Mutating a minibinder against protein-disulfide isomerase

The target was a protein-disulfide isomerase from Bacteroidota.

Target sequence: MRKTILIFSVLLIGLYSCNYKEKKAEREAKEDVIKSTLIKVRQEVPEFTFITLSNDTVNINALKGKIVFMNFFATSCPICIKELPFIESDIWAKHKDNKNFELIVFGREHNADEMISFKEKTGYTFNIVPDPGRKIYSLFAERYIPRNIVLDREGRIIYQATGFDDKEFAKLKETIEKELSKQ

Starting minibinder: DLVEEYDDDEIPELLEKFEILKEWKDDSPDGDNYWVLMRSKASGRRYILFVYKDDDGETKALLIRLSASD

Structure prediction before any mutation:
Amino acid sequence: MRKTILIFSVLLIGLYSCNYKEKKAEREAKEDVIKSTLIKVRQEVPEFTFITLSNDTVNINALKGKIVFMNFFATSCPICIKELPFIESDIWAKHKDNKNFELIVFGREHNADEMISFKEKTGYTFNIVPDPGRKIYSLFAERYIPRNIVLDREGRIIYQATGFDDKEFAKLKETIEKELSKQ
Amino acid sequence: DLVEEYDDDEIPELLEKFEILKEWKDDSPDGDNYWVLMRSKASGRRYILFVYKDDDGETKALLIRLSASD
């Protein structure tokens, strides 16, 4: 009887300690995501240029007037790879013919040849752009991918998120659709 | 489902259901990730199998359904 109670109490302490460590680690990871983020909602997007796979140089400010969705990924990022099929099917396929919408998928630390190969092998139709050396990514964050950012027609950041889950992806889709419905 | 997740011990049986079309590795700081373009023997639909190691070092895979444009 006493030994059974002691064993049960030790198991409860162990479960409590494990749960506490998991909760603490989760909080610290969330705080680190916040600390690594260099932009805020309501901020003007940092100015930059990017080079498309067609060798066109584009200044981000040339996209004013449109709702712009930016995604940062890498081919080595499992969470990013899980997300891309939903970006293609639920966002790009739905809005690609809307002249007021742009989607740019940035390959963090990838060169153009890697992005061409990736697009050929996967068959994704959204615009993929290289970001060698994290040159563009570093304007937005110090670490962590995937990152999803939406700009309004004035080039202001109206949504940003790190990581991928169903609830946050639903917010991303809702933000894009709400903004596209405005005139 | 558009994306399905598999554990290491499920991968061999999973692969039996597919014809492998192409395979490649990418260079990764976290080790080699492995990509397989495949076709379902049952439906003829194309899939990507993305094989990686999670944070605990365990092998996992994502089975990703591709569009039906043959």

Every structure and outcome described here comes from computational prediction rather than measurement.

The predicted interaction with the target benefited from K22D. On the binder's second strand, Lys22 had only grazed the target's Lys121, whereas Asp22 formed a salt bridge with it. Replacing a like charge with an opposite one probably explains the gain. This variant became the parent, the design on which further mutations were made.

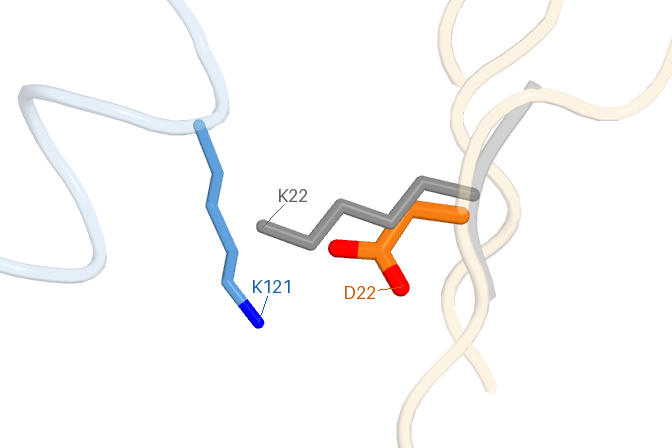
K22D beside target Lys121, with the old side chain in gray, the new one in orange and the target in blue. In every panel, a dashed line is a polar contact in that particular model; the text counts only contacts that most of the models share.

I48W was predicted to weaken binding relative to the parent. Ile48, on the binder's fourth strand, had made glancing contact with target Lys121. The tryptophan packed against target Thr122, but the binder shifted and its Asp22 lost the salt bridge. Making room for the ring apparently cost more than it returned, and the mutation was dropped.

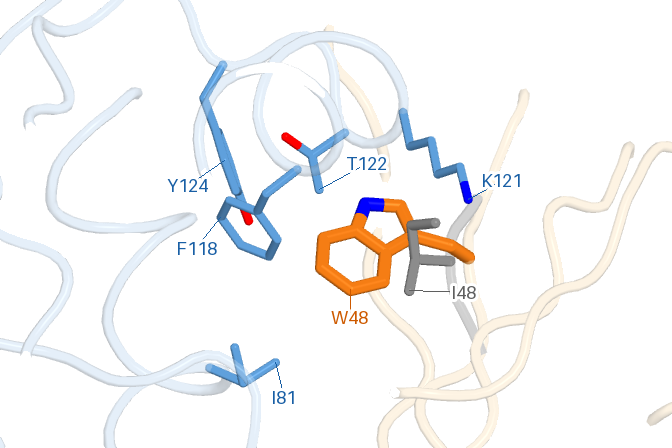
I48W among target Ile81, Phe118, Lys121, Thr122 and Tyr124.

Computed binding for W35F was far weaker than for the parent. From the binder's third strand, Trp35 had rested against target Thr75, Ile81 and Phe118. With phenylalanine there, the binder could not be placed reliably. The smaller ring may have been unable to span this largely hydrophobic patch, and tryptophan stayed.

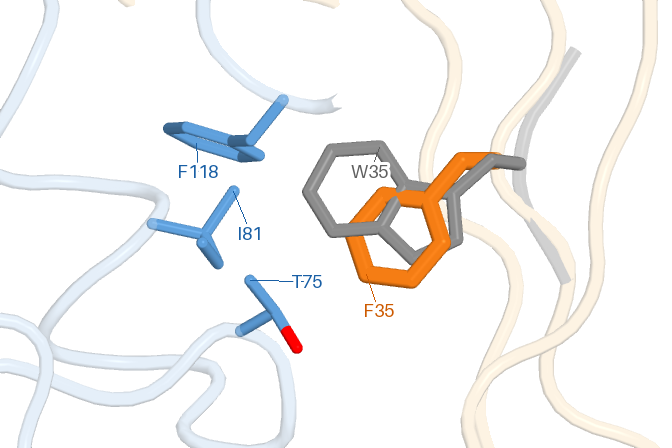
W35F overlaid on the parent's pose, with target Thr75, Ile81 and Phe118.

The modelled interaction suffered badly with F50Q. Phe50, on the binder's fourth strand, had lain against target Pro78 and Ile81, and the variant yielded no trustworthy arrangement of the complex. Those target side chains offer no hydrogen-bond partners, so a polar amide was probably a poor replacement for the ring.

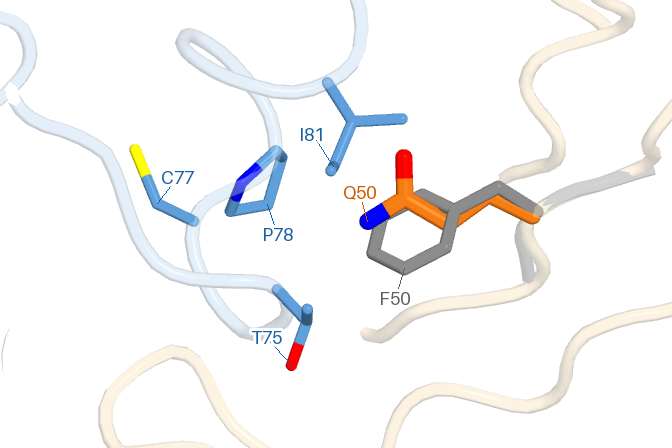
F50Q overlaid on the parent's pose, with target Thr75, Cys77, Pro78 and Ile81.

In the computational screen, F50L was predicted to weaken binding greatly. The binder shifted, and its Leu50 held no consistent contact where phenylalanine had met target Pro78 and Ile81. Leucine is hydrophobic too, which suggests that the ring's size or flat shape also mattered. The parent kept Phe50.

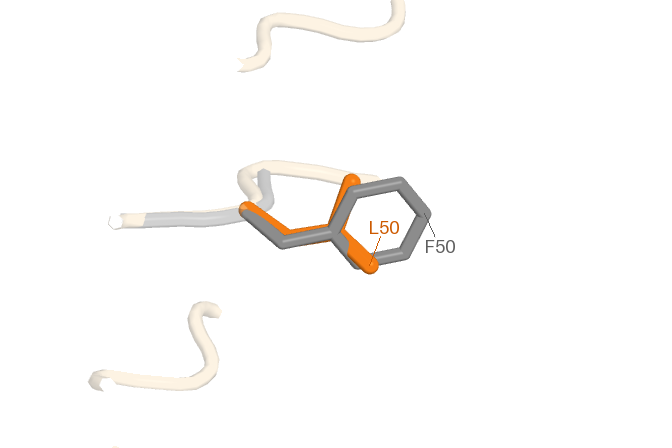
F50L with the parent overlaid on the new pose and no target residue near enough to draw.

Predicted binding strength for L37W was lower than for the parent. Leu37, on the binder's third strand, had only brushed target Lys121, while tryptophan packed against it and hydrogen-bonded to its backbone. The binder's Glu5 and Ile48 also gained packing against target Lys82 and Thr122, respectively. However, the salt bridge from binder Asp22 disappeared, a loss that may have outweighed these additions. The mutation was set aside.

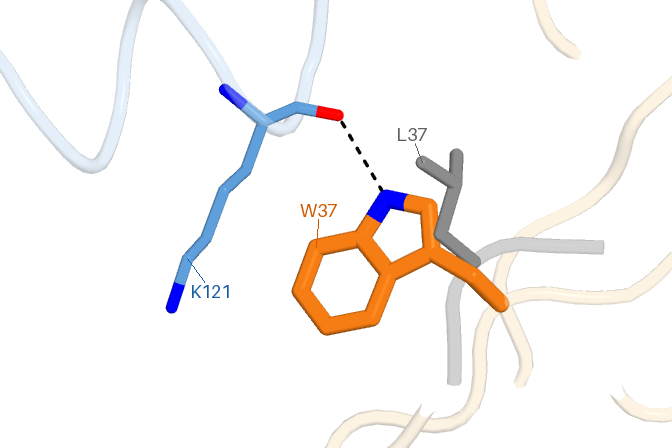
L37W beside target Lys121.

The computed interaction suffered heavily with L66K. Leu66, in a binder loop, had lightly touched target Lys121 and Thr122. The lysine found no lasting partner, and the binder adopted a different pose. Repulsion from target Lys121 could have contributed, as could the loss of a leucine that helped position the loop.

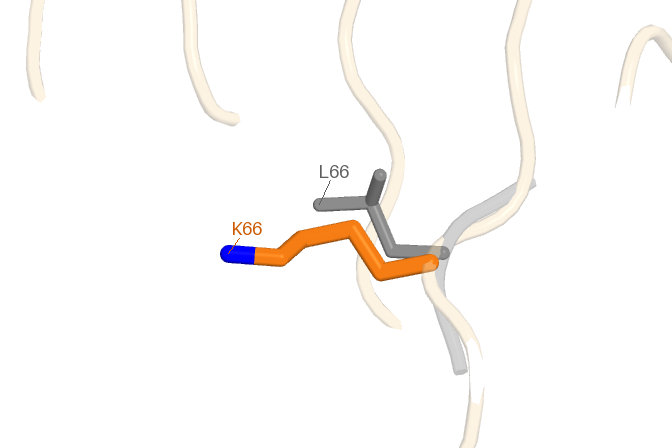
L66K with the parent overlaid on the new pose and no target residue within drawing range.

S28A was predicted to leave binding about the same. Serine and alanine at this binder loop position both just skimmed target Ser76, so the hydroxyl seemed to contribute little. The parent still carried K22D alone.

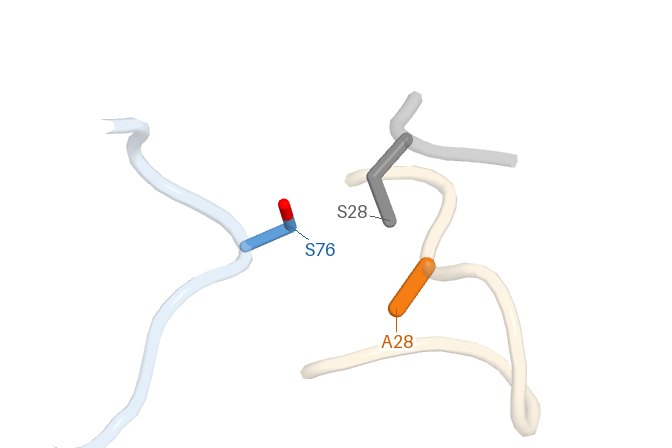
S28A beside target Ser76.

Modelled binding for D26E fell far below that of the parent. Asp26, on the binder's second strand, had nestled against target Thr75 and Ser76, hydrogen-bonding to the former and to the backbone of the latter. The variant had no dependable pose. Glutamate keeps the charge but adds a methylene group, which probably carried the carboxylate out of position for those bonds.

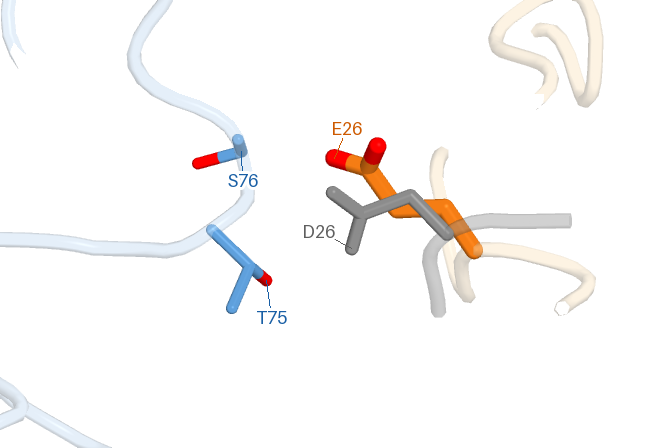
D26E overlaid on the parent's pose, with target Thr75 and Ser76.

The predicted interaction deteriorated sharply with F50H. Where the parent had set Phe50 against target Pro78 and Ile81, the variant could not be positioned with confidence. Histidine is flat and aromatic, but smaller and more polar. Together with the glutamine and leucine results, this suggested a need for a ring that is both broad and nonpolar.

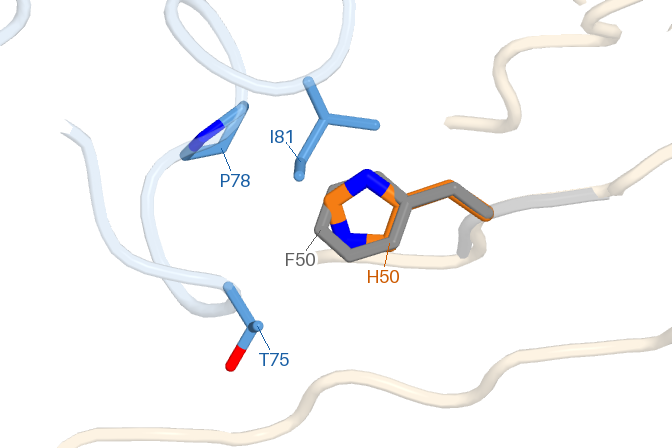
F50H overlaid on the parent's pose, with target Thr75, Pro78 and Ile81.

L66P was predicted to make binding much weaker than the parent's. The proline packed against target Thr122, which leucine had hardly reached, but the binder moved on the target. The local contacts do not explain so large a drop. Since lysine also fared poorly, the binder's Leu66 may have supported a loop shape that neither replacement preserved.

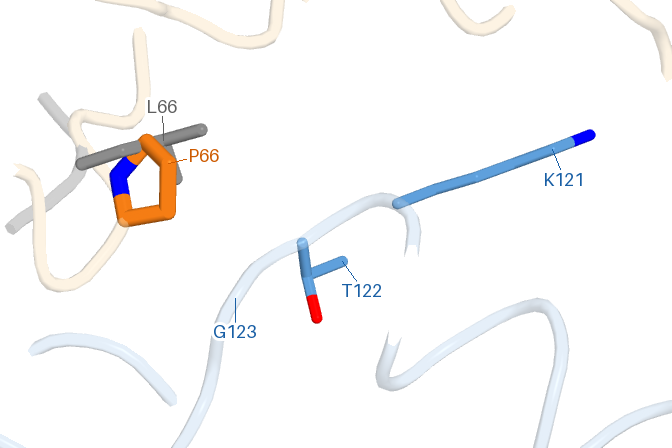
L66P near target Lys121, Thr122 and Gly123.

Computed binding strength for L2D was lower than for the parent. Near the binder's N-terminus, Leu2 had leaned on target Pro85 and Phe86, while aspartate made only a faint contact with target Ser89. A charged group was presumably ill suited to that nonpolar helical surface, and leucine was retained.

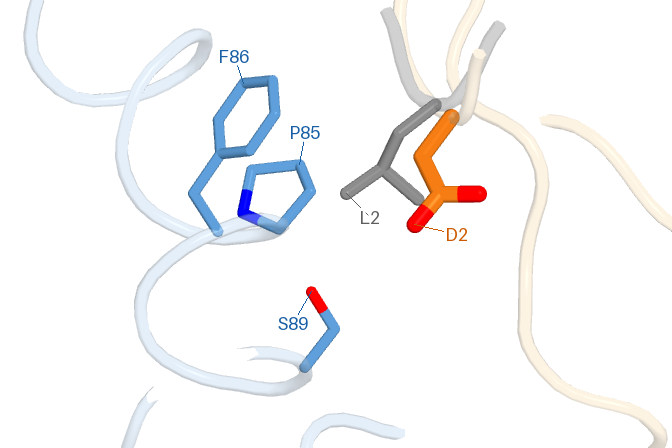
L2D near target Pro85, Phe86 and Ser89.

The modelled interaction suffered severely with D22G. The parent's salt bridge to target Lys121 was no longer possible, and no reliable pose emerged. The starting design had docked without that bridge, so glycine's flexibility may also have loosened the binder's second strand. Aspartate stayed.

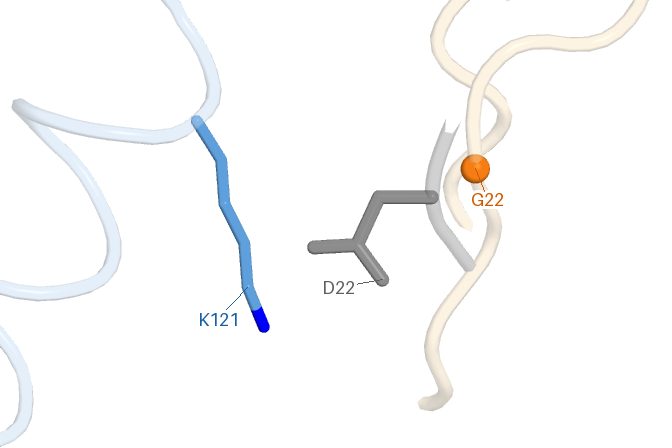
D22G overlaid on the parent's pose, with target Lys121.

The screen predicted much weaker binding for W24Y, which was discarded. On the binder's second strand, tyrosine packed against target Lys121 just as Trp24 had, so the contacts leave the result unexplained. One possibility is that the larger ring better covered the lysine's hydrocarbon stem.

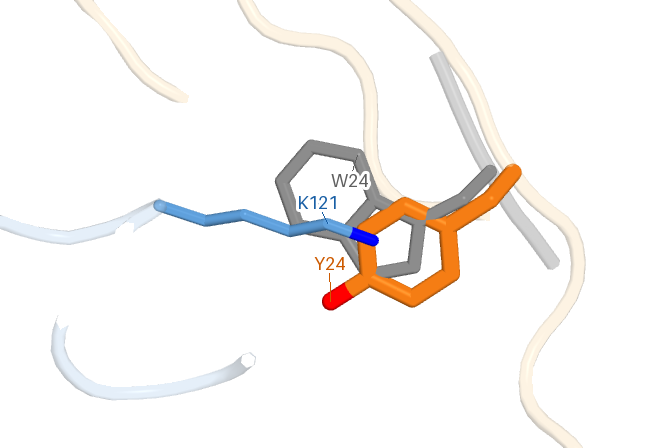
W24Y beside target Lys121.

Predicted binding for S67P was far stronger than for the parent. Ser67, in the binder's C-terminal loop, had scarcely met target Glu88, whereas proline settled against target Glu88, Gly123 and Tyr124. Elsewhere, binder Arg46 gained a hydrogen bond to the backbone of target Lys121, and binder Ile64 and Leu66 gained packing against target Ile81 and Thr122, respectively. Proline restricts the backbone and may have held the loop in a shape that fitted the target. The mutation was kept.

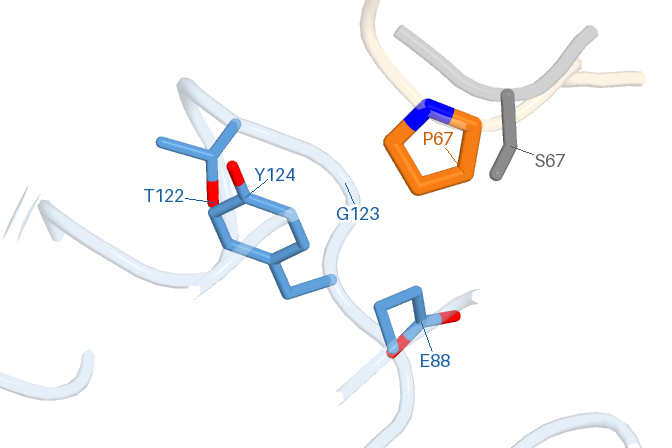
S67P among target Glu88, Thr122, Gly123 and Tyr124.

The best design overall was K22D+S67P, which had a confidently modelled interface and was predicted to bind far better than the starting minibinder.

Final sequence: DLVEEYDDDEIPELLEKFEILDEWKDDSPDGDNYWVLMRSKASGRRYILFVYKDDDGETKALLIRLPASD

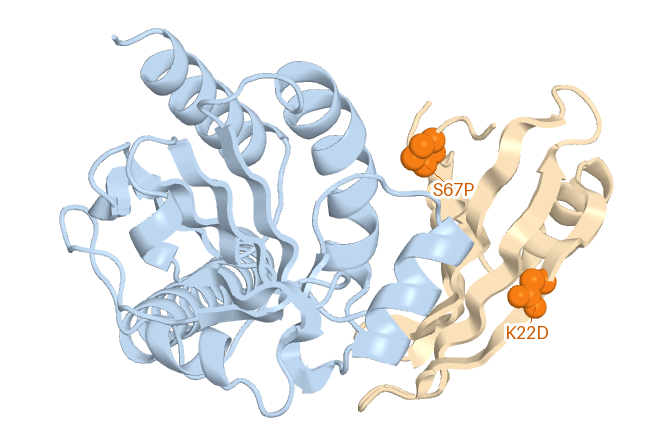
The final complex, with the target in pale blue, the binder in pale orange and the K22D+S67P side chains as orange spheres.

For this target, the predictions favored large aromatic side chains at the heart of the interface: binder Trp35 against target Thr75, Ile81 and Phe118, binder Phe50 against target Pro78 and Ile81, and binder Trp24 against target Lys121. They also favored a nonpolar residue at binder position 2 to cover target Pro85 and Phe86. The binder's Val3, Tyr52, Leu62 and Ile64 added packing, and its Glu5 formed a salt bridge with target Lys82, though none of these was varied.

Around that core, the predictions preferred aspartate at binder position 22 to pair with target Lys121, and at position 26 to hydrogen-bond with target Thr75 and Ser76. In the binder's C-terminal loop, they favored Leu66 followed by Pro67, lying along the target loop from Thr122 to Tyr124. They disfavored shrinking the core aromatics, lengthening Asp26, placing glycine at position 22, charging position 2 or replacing Leu66 with lysine or proline. Tryptophan at binder position 37 or 48 was also disfavored, with new contacts in each case coming at the expense of the salt bridge to target Lys121.